Mutating an antibody Fv against a Barstar family protein

The binder covers a surface where two helices meet a strand on the target, a Barstar family protein from Sphingomonadaceae. Acidic and hydrophobic side chains lie close together there, with the C-terminal tail nearby. All structures and binding changes described here are computed, and none is measured in the lab.

Target sequence: MRTIELDASNWRSFPDFYEALLAGLGAPDWHGRNLDALIDSMVYGGINTIERPFRIQVIGVATAGKDAVDELRNAIVALVEEGAECVISGDCASIEIGPAGKAD

Starting design: VH: QVQLVQSGAEVKKPGASVKVSCKASGYDFTYDKMHWVRQAPGQGLEWMGTIRTFSDRTNYAQKFQGRVSMTRDTSTSTVYMELSSLRYEDTAVYYCARTNHWIDPETGRIYYNSLLYWGQGTLVTVSS VL: QSVLTQPASVSGSPGQSITISCTGTSSDVEYSDRLSWYQQHPGKAPKLMIYEVSLRPSGVSSRFSGSKSGNTASLTISGLQAEDEADYYCFSSPNSRNKVFGGGTKLTVL

Numbering is sequential along each chain, not by an antibody scheme. At the start, heavy-chain CDR-H2 meets the target's acidic D36, D40 and E82 and rests against its L35 and A78. CDR-H3 covers target V77, V80 and E81 and pairs with the strand backbone at C86 and I88. The light chain's contacts include target Y44 and the tail. Each round mutates the working design, the best so far, and is compared with it.

1. Heavy-chain F to H at position 54 and S to H at position 55 render the binder less sticky toward the target in the prediction. In the working design, these CDR-H2 residues respectively pack against target L35 and A78 and hydrogen-bond to D36. The mutant cannot be placed reliably, so it is only an inference that polar histidine suits the hydrophobic patch poorly. Neither mutation is kept.

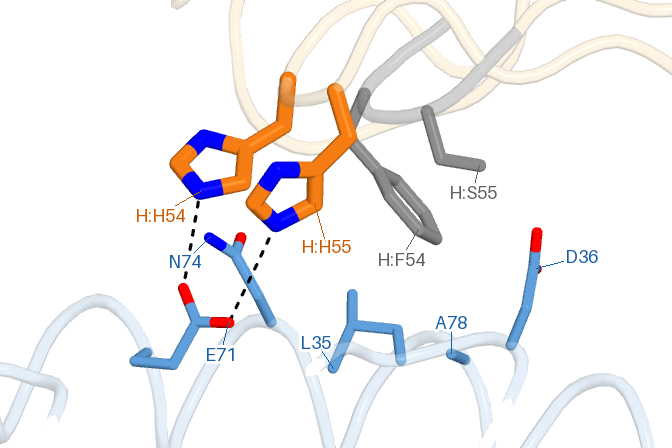
Heavy-chain F to H at position 54 and S to H at position 55 near target L35, D36 and A78, with old side chains gray, new ones orange and target residues blue. Dashes in these pictures mark polar contacts in a single prediction; only those that persist from model to model count as bonds in the text.

2. Heavy-chain G to D at position 108 and Y to R at position 112 have a strongly detrimental effect on predicted affinity. In CDR-H3, the glycine pairs with the backbone of target I88, and the tyrosine hydrogen-bonds to target E81. No dependable pose emerges to show what replaces those contacts, and the pair is dropped.

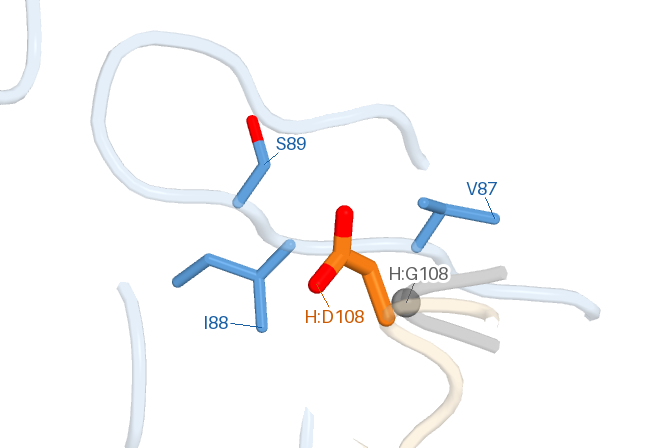
Heavy-chain G to D at position 108, beside target V87, I88 and S89.

3. After heavy-chain Y to L at position 31 and R to P at position 57, the modelled interface is plausibly as stable as before. The CDR-H1 leucine keeps contact with target N74 and adds V77, while the CDR-H2 proline gives up a salt bridge to target D40. Hydrogen bonds to target D36 and Y44 also disappear. Gains may offset losses, and the working design stays unchanged.

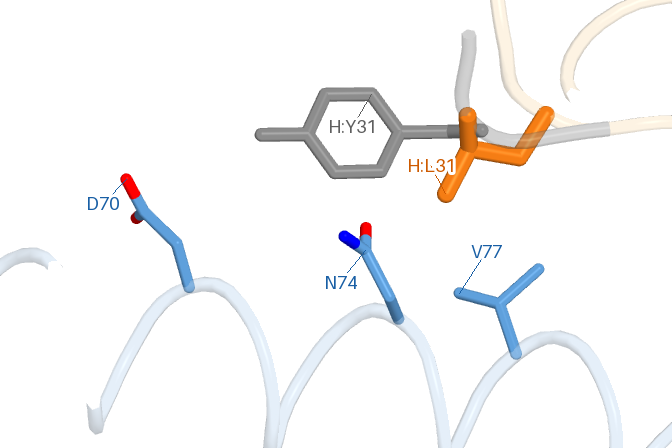
Heavy-chain Y to L at position 31, beside target N74 and V77.

4. With heavy-chain G to D at position 108 and R to Y at position 109, the predicted interaction is severely undermined. The arginine only grazes the target strand, and the mutant's placement is uncertain. The aspartate, shared with round 2, is a suspect because glycine permits backbone shapes that strand pairing may need. Both mutations are discarded.

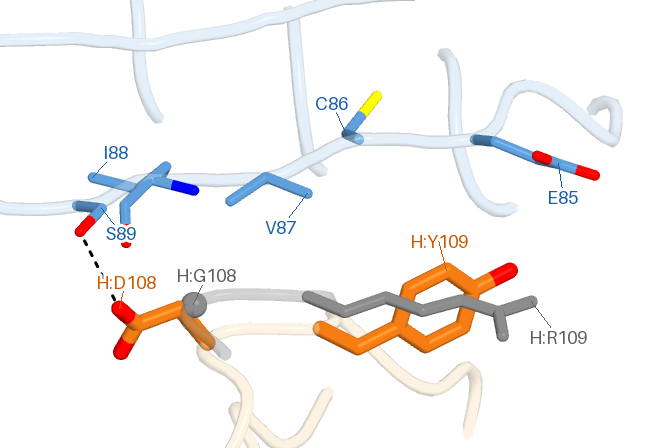
Heavy-chain G to D at position 108 and R to Y at position 109, along target E85 to S89.

5. Heavy-chain F to K at position 54 with G to R at position 108 seems to hurt predicted binding. The pair removes the ring lying on target L35 and A78 and the glycine bonded to target I88. No trustworthy pose is available, but both signs of charge at heavy-chain 108 now accompany a loss. The starting design remains in place.

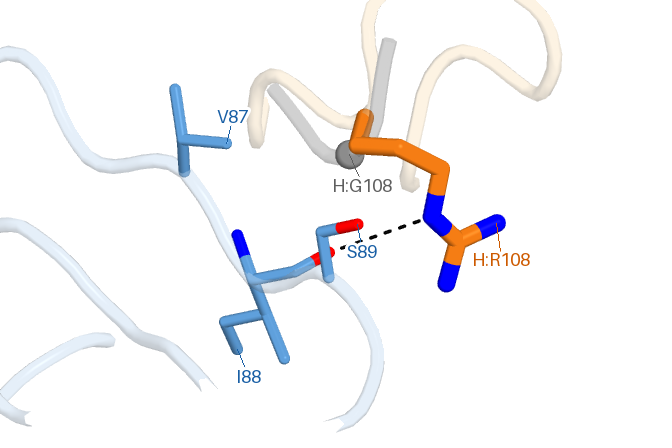
Heavy-chain G to R at position 108, beside target V87, I88 and S89.

6. Heavy-chain Y to T at position 31 and F to Y at position 54 are predicted to make the binder stickier toward the target. The small threonine leaves target N74 and just brushes V77. The new tyrosine keeps an aromatic ring on target L35 but loses A78. These contacts do not explain the gain. Both mutations enter the working design.

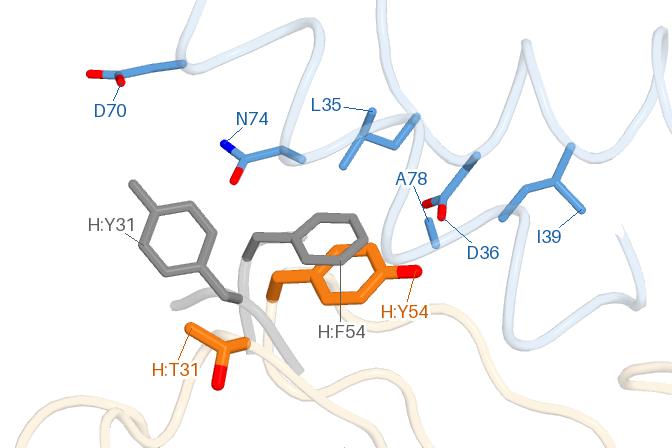
Heavy-chain F to Y at position 54 and Y to T at position 31, near target L35, N74 and A78.

7. The expected effect on affinity of heavy-chain T to P at position 99 and H to F at position 101 is highly beneficial. The proline has no lasting target contact, whereas threonine grazes E81, and phenylalanine sits on target V77 as histidine does. The pose shifts: heavy-chain R52 trades a salt bridge with target D36 for one with E81, and heavy-chain Y54 gains target V77 and A78. Proline may stiffen the base of CDR-H3, and phenylalanine may better match the hydrophobic valine. Both are carried forward, their contributions unseparated.

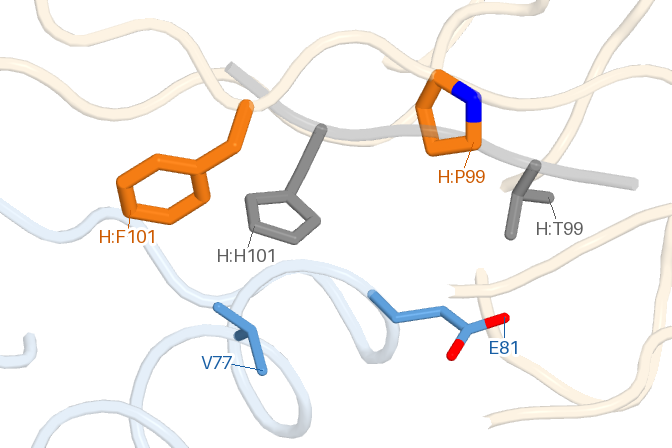
Heavy-chain H to F at position 101 and T to P at position 99, near target V77 and E81.

8. After heavy-chain I to M at position 110 and light-chain R to Y at position 34, the computed interface is plausibly much less stable. The isoleucine nestles against target V80, C86 and I88, while the CDR-L1 arginine hydrogen-bonds to the backbone of target V80 and A84. The mutant has no reliable pose, and disturbing either anchor could be responsible. Neither mutation is retained.

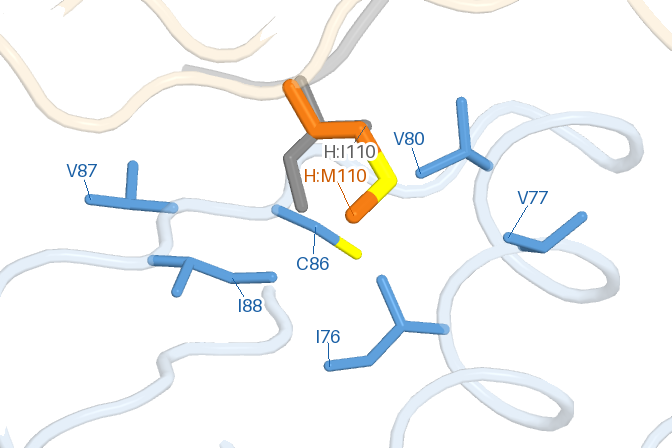
Heavy-chain I to M at position 110, among target V80, C86 and I88.

9. Due to heavy-chain T to I at position 31 and N to S at position 113, the modelled interaction is undermined. Isoleucine, like threonine, only skims target N74 and V77. Serine loses the CDR-H3 asparagine's packing and hydrogen bond to the backbone of target V80, perhaps because it is too short. The pose also shifts, taking heavy-chain Y54 off target V77 and A78. The pair is set aside.

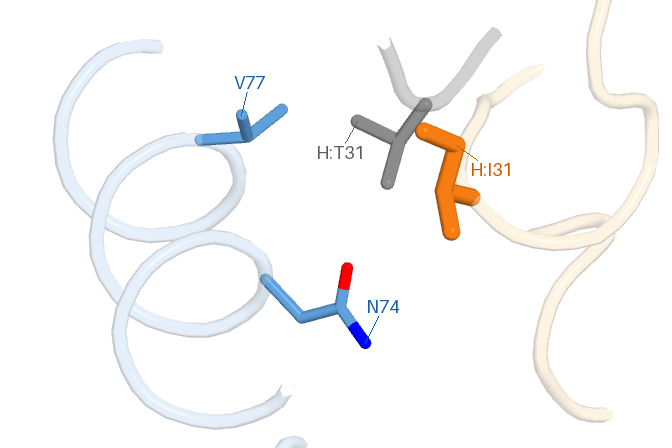
Heavy-chain T to I at position 31, beside target N74 and V77.

10. Heavy-chain R to K at position 52 and light-chain P to L at position 94 render the binder far less sticky in the prediction. Lysine pairs with target D36 instead of E81, and the CDR-L3 leucine, like proline, hardly reaches the target. In the shifted pose, heavy-chain Y54 loses target V77, A78 and E81. Arginine's broad charged group or proline's rigidity may matter, and the working design keeps both original residues.

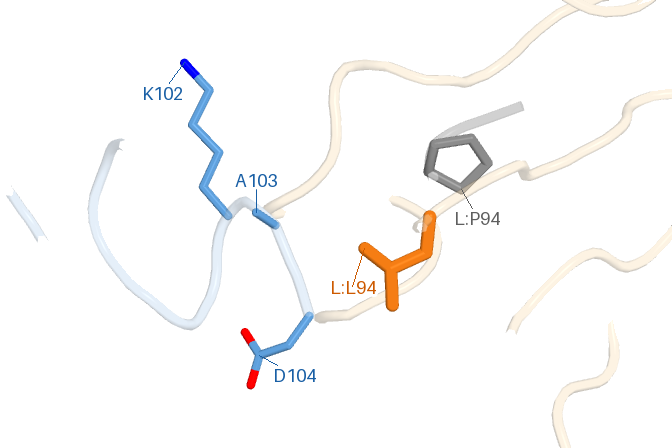
Light-chain P to L at position 94, with target K102, A103 and D104.

11. Heavy-chain Y to R at position 54 and R to N at position 109 are very detrimental to computed affinity. The new arginine reaches target L35 and E71 but surrenders tyrosine's packing on V77 and A78 and its hydrogen bond to E81. Asparagine loses a salt bridge that the working design makes with target E85. New salt bridges elsewhere apparently cannot compensate, and the mutations are dropped.

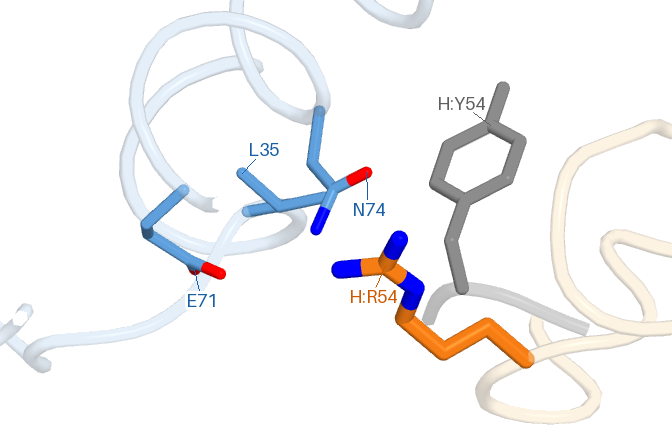
Heavy-chain Y to R at position 54 near target L35, E71 and N74, with the old binder laid onto the new pose.

12. Following heavy-chain K to S at position 33 and I to L at position 110, the predicted interface is plausibly about as stable as before. The CDR-H1 serine replaces a salt bridge to target E81 with a hydrogen bond. Leucine loses target I88 but preserves packing on V80 and C86 and the backbone pairing. Enough of each role seems to survive, but neither mutation is adopted.

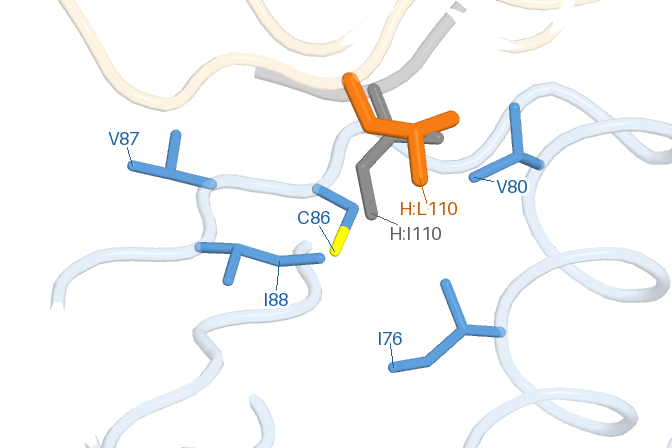
Heavy-chain I to L at position 110, among target V80, C86 and I88.

13. With heavy-chain T to D at position 107 and N to S at position 113, the computed interaction is greatly undermined. Aspartate, like threonine, merely brushes target V87, while serine again loses the hold on target V80. The parallel with round 9 points toward the serine, and added negative charge may also suit this acidic target poorly. The working design stands.

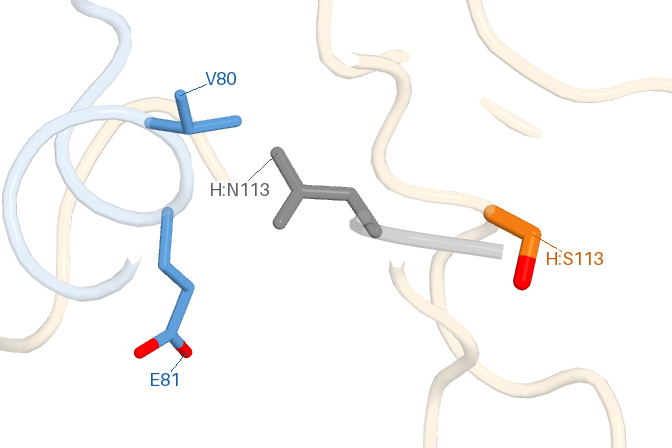
Heavy-chain N to S at position 113, beside target V80 and E81.

14. Heavy-chain D to F at position 32 with Y to I at position 112 seems to help binding in the prediction. The CDR-H1 aspartate has no steady partner, whereas phenylalanine lies against target V77. Isoleucine extends tyrosine's contact with target V77 to V80 and E81. The pose shifts, moving the salt bridges of heavy-chain K33 and R52 from target E81 to E82 and D36. Fuller hydrophobic coverage and the removal of a negative charge are both plausible reasons. The pair joins the working design.

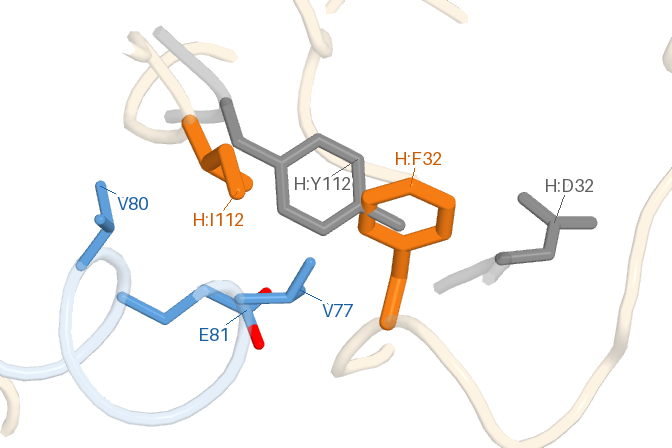
Heavy-chain Y to I at position 112 and D to F at position 32, near target V77, V80 and E81.

15. Heavy-chain I to V at position 110 and I to K at position 112 are expected to leave the binder far less sticky toward the target. Valine keeps the backbone pairing with target C86 and touches more of its surroundings. Lysine retains the helix contacts and adds a salt bridge to target E81. The contacts do not account for the loss, though burying a charge beside target V77 and V80 could be costly. Both mutations are discarded.

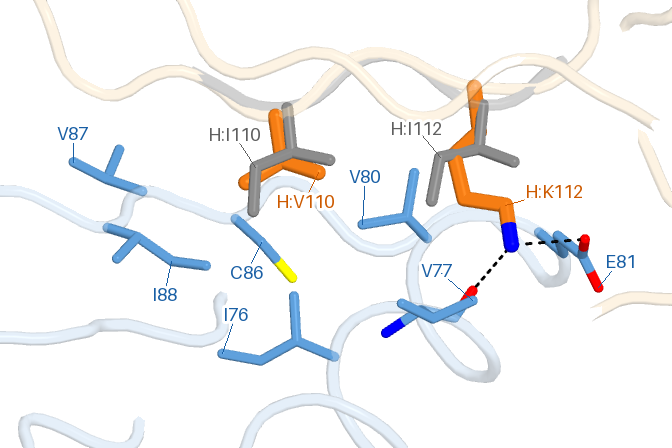
Heavy-chain I to V at position 110 and I to K at position 112, near target V77, V80, E81 and C86.

16. The predicted effect on affinity of heavy-chain Y to M at position 54 and R to S at position 109 is sharply detrimental. Tyrosine now rests on target L35 and A78, whereas methionine only grazes L35 and N74. Arginine and serine both touch the target strand lightly, so the missing ring is the likelier cause. Neither mutation is kept.

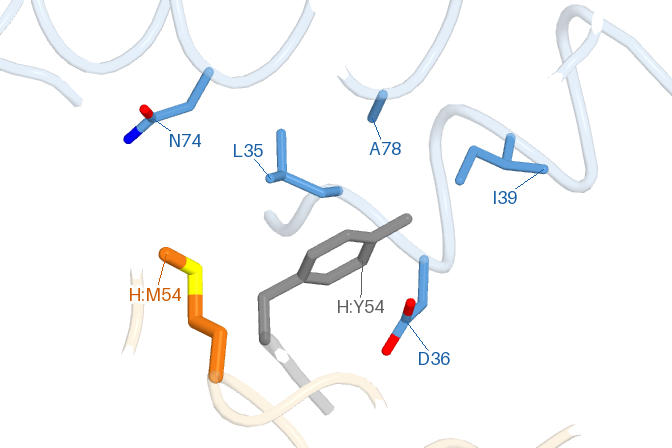
Heavy-chain Y to M at position 54, near target L35, N74 and A78.

17. After heavy-chain I to R at position 112 and light-chain Y to W at position 31, the modelled interface is plausibly far less stable. Arginine hydrogen-bonds to the backbone of target E81 but loses V77, and the CDR-L1 tryptophan gives up tyrosine's packing on target K102. As in rounds 2 and 15, a positive charge at heavy-chain 112 accompanies a large loss. The pair is dropped.

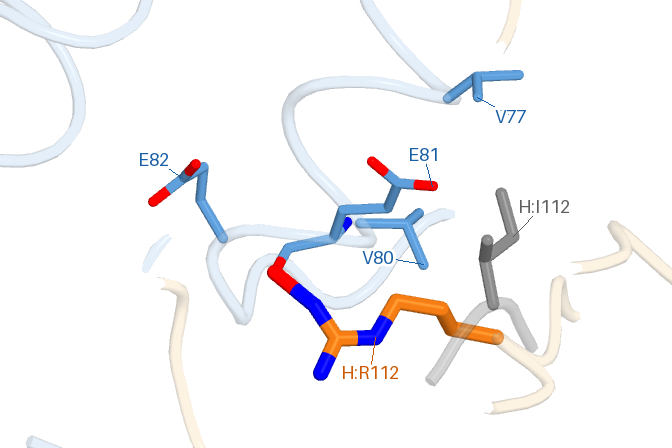
Heavy-chain I to R at position 112, beside target V77, V80 and E81.

The best design overall comes from round 14 and is predicted to bind far better than the start. It carries heavy-chain T31 and Y54 from round 6, P99 and F101 from round 7, and F32 and I112 from round 14. The light chain is unchanged.

Final design: VH: QVQLVQSGAEVKKPGASVKVSCKASGYDFTTFKMHWVRQAPGQGLEWMGTIRTYSDRTNYAQKFQGRVSMTRDTSTSTVYMELSSLRYEDTAVYYCARPNFWIDPETGRIYINSLLYWGQGTLVTVSS VL: QSVLTQPASVSGSPGQSITISCTGTSSDVEYSDRLSWYQQHPGKAPKLMIYEVSLRPSGVSSRFSGSKSGNTASLTISGLQAEDEADYYCFSSPNSRNKVFGGGTKLTVL

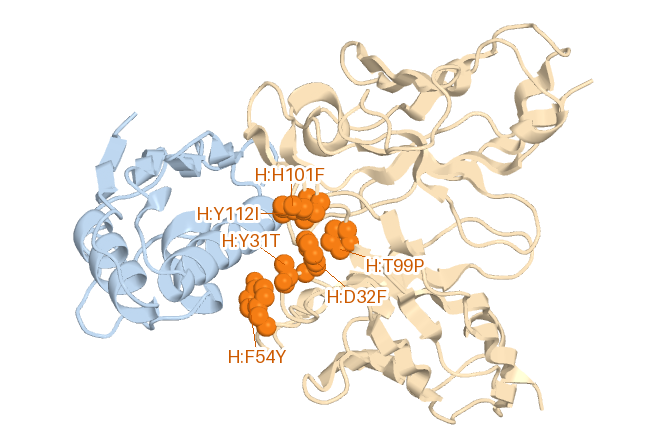
The whole final complex, with the target pale blue, the binder pale orange and side chains that differ from the start as orange spheres.

Because every round changes two residues, the preference at any single position remains an inference. The predictions favor uncharged, largely hydrophobic coverage of target V77 and V80, supplied by heavy-chain T31, F32, I110 and I112. They also favor a tyrosine or phenylalanine ring at heavy-chain 54, over target L35 and A78. Heavy-chain P99 and F101 are favored as a pair, although neither is a main contact in the final pose.

Around that core, the predictions favor basic side chains at heavy-chain 33, 52 and 57 facing target D36, D40 and E82, with some latitude at 33 and 57. Heavy-chain G108 and I110 pair with the target strand, light-chain R34 holds the backbone at target V80 and A84, and CDR-L1 and CDR-L3 cover the tail, with CDR-L3 also on target Y44.

The predictions disfavor a charged residue at heavy-chain 108, a positive one at heavy-chain 112, serine at heavy-chain 113, and histidine, lysine, arginine or methionine at heavy-chain 54. Although the target surface is acidic, the favored designs keep added positive charge away from its hydrophobic patches.